Engineer: A phenylalanine sits in a loop at the binding site of our target, a universal stress protein family member from Alphaproteobacteria.

The target sequence is: MTQCMLLAVDGSQGGDRALEYSIAQVKDRGIELIVAYVIEWSPYSFNTPEENAERHKRRESEISRAKKTIIDPAMEKLAGHNIKAESIVRHGAPVETLNDLAKKHNVDQIVIGRRGQSGIKSLLFGSVAGSLIQTSEVPITVVP

The starting 64-residue minibinder is: LPIELEPTRSPRGEPAYILSFEVGDVIHAALALARDIDVEAIRRLNPTEEQARAILAEVARLRR

The two are predicted to dock like this:
Amino acid sequence: MTQCMLLAVDGSQGGDRALEYSIAQVKDRGIELIVAYVIEWSPYSFNTPEENAERHKRRESEISRAKKTIIDPAMEKLAGHNIKAESIVRHGAPVETLNDLAKKHNVDQIVIGRRGQSGIKSLLFGSVAGSLIQTSEVPITVVP
Amino acid sequence: LPIELEPTRSPRGEPAYILSFEVGDVIHAALALARDIDVEAIRRLNPTEEQARAILAEVARLRR
Repeated sequence: MTQCMLLAVDGSQGGDRALEYSIAQVKDRGIELIVAYVIEWSPYSFNTPEENAERHKRRESEISRAKKTIIDPAMEKLAGHNIKAESIVRHGAPVETLNDLAKKHNVDQIVIGRRGQSGIKSLLFGSVAGSLIQTSEVPITVVP
Repeated sequence: LPIELEPTRSPRGEPAYILSFEVGDVIHAALALARDIDVEAIRRLNPTEEQARAILAEVARLRR
């Protein structure tokens, strides 16, 4: 049975450590890797055809930008290590979307960087990581 | 080896624990229902045998 790891990238340069960790874990081990970026959507209401068309155009542009600036550099680095990986960009709520992706792809763990969390308690994480730990059916690996 | 078991409730309100431990500076964590903690759930976190034994012992102590 082949293991599968989901790496949640966040677009920050701090996320590079989570990518490096994932490379080290999967390289030469036959572990599948999925790289996912979730674009947090705006809860706007659009009432006219022009407003709806503008929203669709904006979403397409956001996906294209995420691929160019976040996904492609990560995939390039993985290819440099001879790691074949899938990539996924989705709009949605980050925690729900990542948990849904983990179920859909039968993922064995989610890897995520520790971001924005500082100094309160040893178990306090960024809001996405903490919520994943509380809600996910799979283990969460948090890379500082 | 900082190994922690924090009592909590699952999203459905069931008794649960957050299991966590460190390997180097990387933190491994999972939510497990209190009734479902077993060797296989712990092994999915890729602990050392010493860590796994410590987690299972602490679970047994808390359940008693």

How do they meet?

Analyst: The structures are modelled, so every contact and binding effect is a prediction rather than a measurement. The binder's third strand pairs with a target strand, with backbone hydrogen bonds from binder Ile27 and Ala29 to target Val142 and Ile140. Their side chains rest against that phenylalanine, target Phe125, and target Ile133, respectively.

Engineer: The start is our working design. Does E4Q/D25F/R44Y leave its affinity intact?

Analyst: No, predicted affinity drops. Binder loop residue Asp25 forms a salt bridge with target Arg17 and touches target Pro144, whereas phenylalanine lies against target Tyr21. Binder position 44 keeps its contact with target Pro139, and position 4 loses only a marginal touch. The missing charge pair is a plausible cost, but the trial doesn't isolate it.

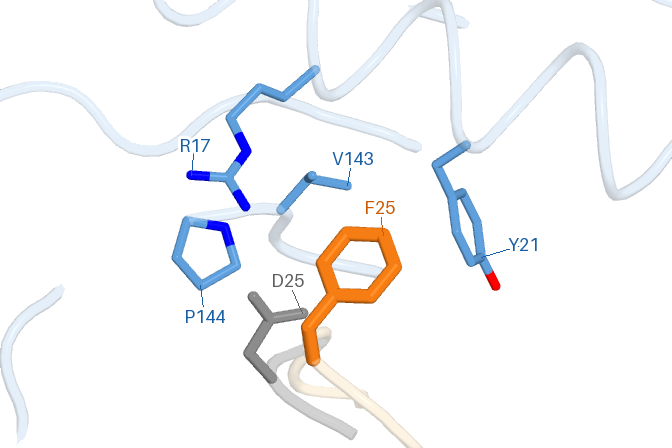
D25F near target Arg17, Tyr21 and Pro144, with the old side chain gray, the new one orange and target residues blue. Here and below, any dashes link polar atoms that lie close in one sampled model; a bond that most other predictions lack is treated as absent in the text.

Engineer: Briefly, what does E6L/V26Y do to binding?

Analyst: It severely impairs predicted binding. Binder Val26, in the pairing strand, sits against target Tyr21 and Val143, while binder Glu6 only grazes target Leu123. The variant has no reliable placement. Tyrosine may be too large for the valine's space, though either change could be responsible.

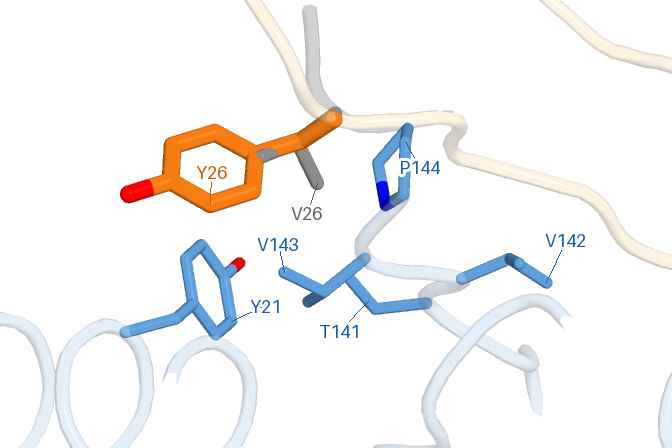
V26Y beside target Tyr21, Thr141 and Val143.

Engineer: Categorise A29V: affinity-enhancing, affinity-reducing or affinity-neutral.

Analyst: Strongly affinity-reducing, by prediction. Binder Ala29 touches target Ile133 while its backbone bonds to target Ile140. With valine, no dependable complex emerges. A branched side chain may be awkward to accommodate where the strands pair.

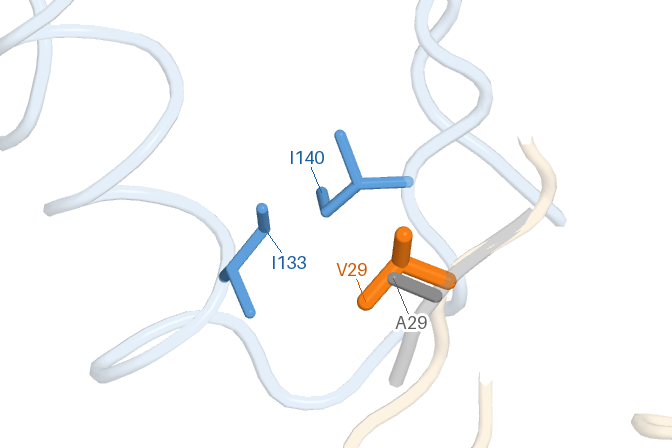
A29V with target Ile133 and Ile140.

Engineer: Is A29V/R44D/L45V likely to gain or lose affinity?

Analyst: It is predicted to lose affinity. Here binder Val29 keeps both of alanine's interactions, but the binder shifts. Its positions 44 and 45 let go of target Pro139, which binder Leu56 now meets, and binder Arg53 approaches the like-charged target Arg29. Valine can therefore fit, perhaps only with rearrangement. The contacts don't explain why this loss is smaller than with A29V alone.

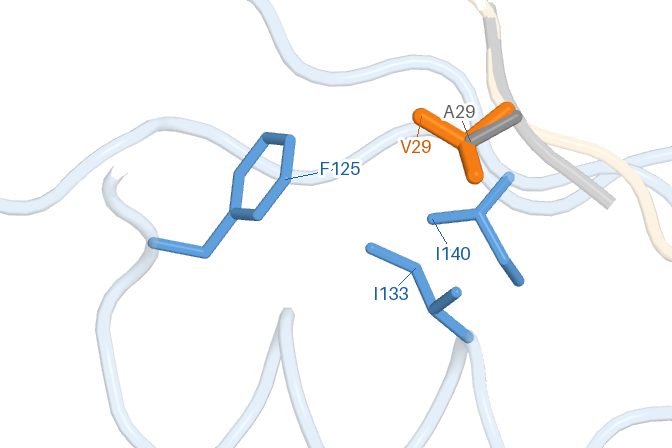
A29V amid target Phe125, Ile133 and Ile140.

Engineer: Is the I27Y/A29L version a better binder than the working design?

Analyst: No, it's predicted to be far poorer. Both binder residues that hydrogen-bond to the target strand become larger, and the variant finds no convincing position. Crowding near target Phe125 and Ile133 could disturb the pairing.

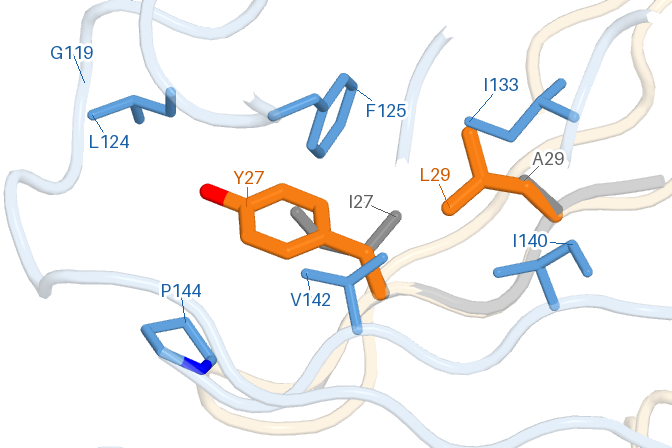
I27Y/A29L near target Phe125, Ile133, Ile140 and Val142.

Engineer: Does E6Q strengthen the binder's hold?

Analyst: Yes, it strengthens modelled binding and joins the working design. In the binder's first strand, Glu6 skims target Leu123, whereas Gln6 settles against target Leu124. Binder Ile18 also reaches that leucine, and binder Ser20 meets target Ile120, although binder His28 loses its hydrogen bond to target Thr141. Removing a charge probably makes this hydrophobic stretch easier to approach.

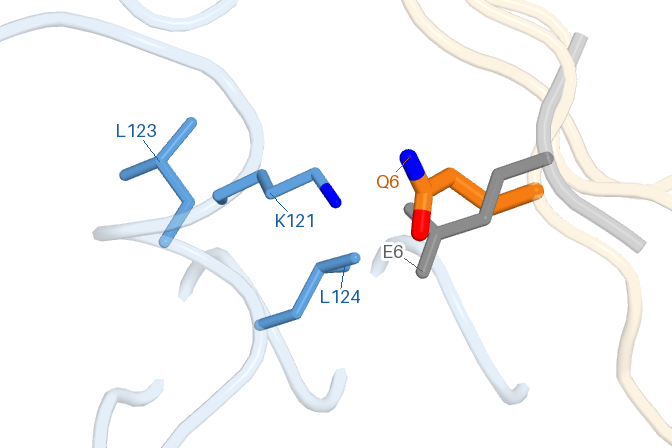
E6Q alongside target Lys121, Leu123 and Leu124.

Engineer: With Gln6 in the binder, does I18Q leave affinity intact?

Analyst: No, computed affinity falls sharply. Ile18, in the binder's second strand, contacts target Leu124 and Ile133. Glutamine leaves the docking uncertain, presumably because a polar amide is a poor partner for those two hydrocarbon side chains.

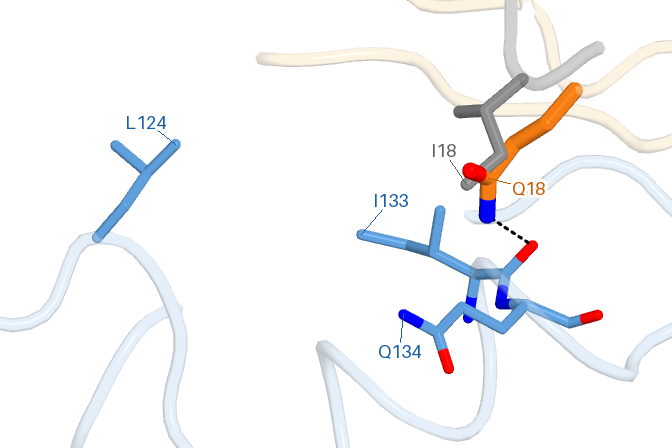
I18Q near target Leu124, Ile133 and Gln134.

Engineer: In brief, I18V/L31V/L45Y and binding?

Analyst: Predicted binding is greatly impaired. The changes shorten binder Ile18, trim binder Leu31 where it brushes target Ile133, Gln134 and Ser136, and enlarge binder Leu45 beside target Pro139. No trustworthy arrangement results. Reduced hydrophobic packing may contribute, but the three effects can't be separated.

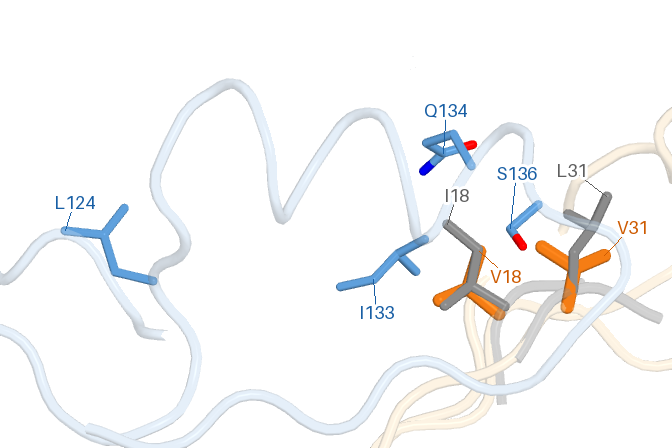
I18V/L31V with target Leu124, Ile133, Gln134 and Ser136.

Engineer: How would you categorise Q6Y/H28M/A30L: enhancing, reducing or neutral?

Analyst: Affinity-reducing, with a large predicted loss. In the working design, binder Gln6 contacts target Leu124, binder His28 lightly touches target Tyr21, Ile140 and Thr141, and binder Ala30 rests on target Pro139. The variant can't be placed reliably. Leucine might crowd the proline, though the other changes are also suspects.

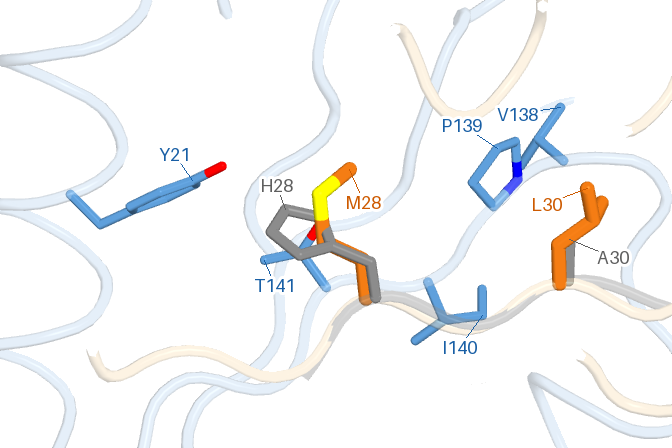
H28M/A30L near target Tyr21, Pro139 and Thr141.

Engineer: Assess whether I27Q/A29S is likely to gain or lose affinity.

Analyst: It is expected to lose a great deal. Binder Ile27 currently lies against target Gly119 and Leu123, and binder Ala29 against target Ile133. The polar replacements give no well-defined complex. Their backbones could still form hydrogen bonds, which suggests that the pairing also needs nonpolar side chains.

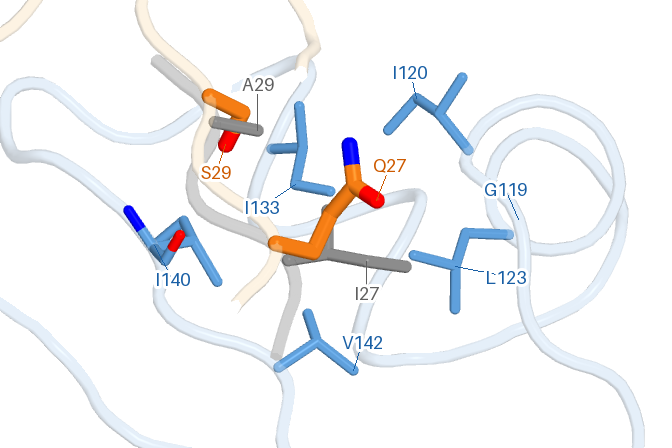
I27Q/A29S laid onto the earlier design's pose, with target Gly119, Leu123, Ile133, Ile140 and Val142.

Engineer: Does I18F/A29M make a better binder than the working design?

Analyst: No, a much poorer one in the prediction. Both original binder residues touch target Ile133, and enlarging them leaves the binding position unresolved. Both replacements are hydrophobic, so size and shape seem to matter too.

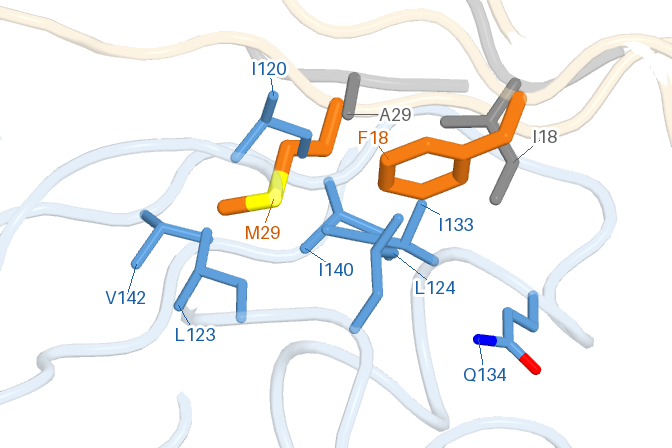
I18F/A29M laid onto the earlier design's pose, with target Leu124, Ile133 and Ile140.

Engineer: Does S20Y strengthen the hold on the target?

Analyst: No, modelled binding gets weaker. Ser20, in the binder's second strand, touches target Ile120. Tyrosine instead reaches target Leu123, Phe125 and Ile133, and binder Thr8 gains a hydrogen bond to target Gln134. Binder Ile18 loses target Leu124, which might offset those gains, but the contacts offer no clear explanation.

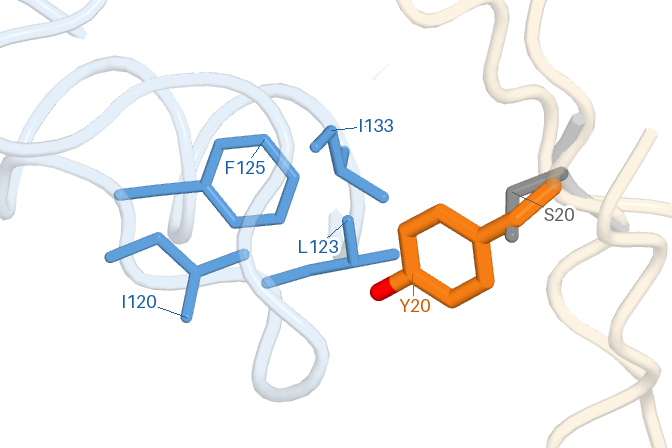
S20Y among target Ile120, Leu123, Phe125 and Ile133.

Engineer: Does affinity survive A29W/R44F/L45W intact?

Analyst: No, predicted affinity drops steeply. Binder Trp29 keeps the backbone bond and spreads across target Phe125, Ile133, Ile140 and Val142. However, the binder moves: its positions 30, 44 and 45 all leave target Pro139, and binder Arg44's hydrogen bond to the backbone of target Glu137 disappears. Contacts with target Ile120 and Leu124 are lost too. Accommodating three bulky rings may cost more than the new packing returns.

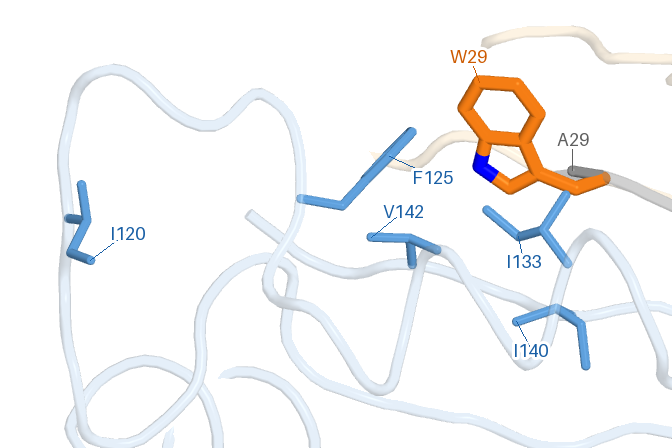
A29W with target Phe125, Ile133, Ile140 and Val142.

Engineer: Briefly, how does P2R/Q6I affect binding?

Analyst: It improves predicted binding, and both changes enter the working design. Binder position 6 trades target Leu124 for target Ile120 and Lys121, and binder Ile27 also reaches target Ile120. Binder position 2 has no lasting contact before or after. Isoleucine plausibly suits this largely nonpolar patch, but the trial can't credit it alone.

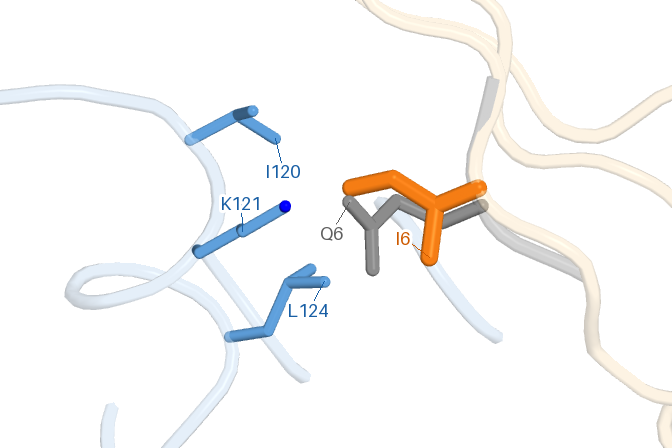
Q6I beside target Ile120, Lys121 and Leu124.

Engineer: Categorise E22R/I42V/N46E: does it enhance affinity, reduce it or neither?

Analyst: It enhances computed affinity, so all three changes carry forward. Binder Glu22 grazes target Gly119 and Ile120, and binder Asn46 grazes target Gln3 and Gln109, but none of the three new residues holds a steady contact. The binder shifts, and its Val26, Ile27 and His28 regain target Val143, Phe125 and the Thr141 hydrogen bond, respectively. Meanwhile, binder Glu4 and Ile6 leave target Ile120, and binder Pro11 leaves target Thr135. The benefit looks indirect, and the contacts don't reveal which change causes it.

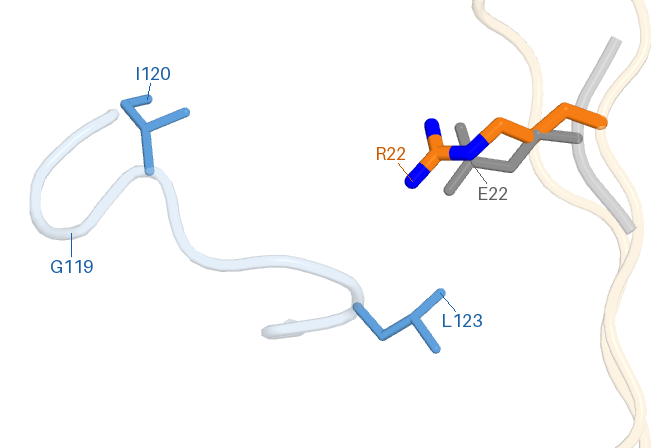
E22R near target Gly119, Ile120 and Leu123.

Engineer: Is S20V/R53K likely to gain or lose affinity?

Analyst: Likely neither. Predicted affinity roughly holds, and the working design stays as it is. Binder Ser20 now has no stable contact, while valine reaches target Ile120. In the binder's second helix, Arg53 hydrogen-bonds to target Tyr21, which lysine only brushes. These effects may cancel, along with contact exchanges elsewhere.

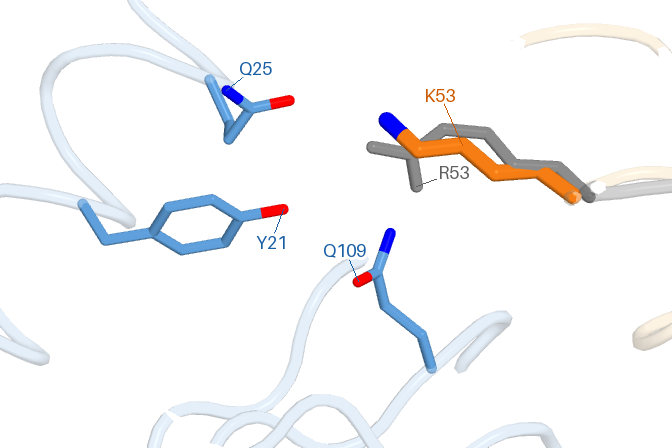
R53K with target Tyr21, Gln25 and Gln109.

Engineer: Which design is best overall?

Analyst: The one carrying P2R/E6I/E22R/I42V/N46E. It is predicted to bind far better than the start, and its interface is modelled with confidence.

Its sequence is: LRIELIPTRSPRGEPAYILSFRVGDVIHAALALARDIDVEAVRRLEPTEEQARAILAEVARLRR

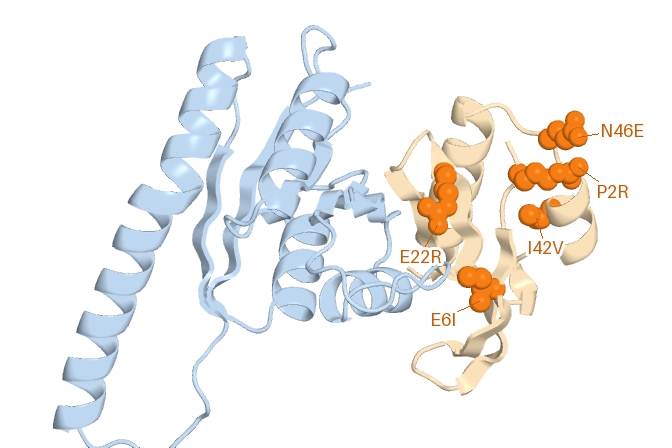
The whole final complex, with the target pale blue, the binder pale orange and side chains that differ from the start as orange spheres.

Engineer: What does this target want from a binder?

Analyst: The predictions favor a strand paired with target Ile140 and Val142, carrying modestly sized nonpolar side chains. That means binder Val26 against target Tyr21 and Val143, binder Ile27 against target Phe125, and a small Ala29 in the binder against target Ile133. Binder Ile18 shares that isoleucine, and binder His28 adds a hydrogen bond to target Thr141. An uncharged residue is favored over glutamate at binder position 6.

In the best model, the binder's second helix contributes as well. Its Arg53 hydrogen-bonds to target Tyr21, its Leu56 covers target Pro139, its Arg63 bonds to the backbone of target Gln134, and its Arg64 forms a salt bridge with target Glu137, though no trial isolates these.

The predictions argue against glutamine at binder position 18, tyrosine at 20 and valine at 29. More tentatively, since those changes come in combination, they discourage bulkier or more polar replacements for the pairing strand's nonpolar residues, even when a large side chain touches more of the target.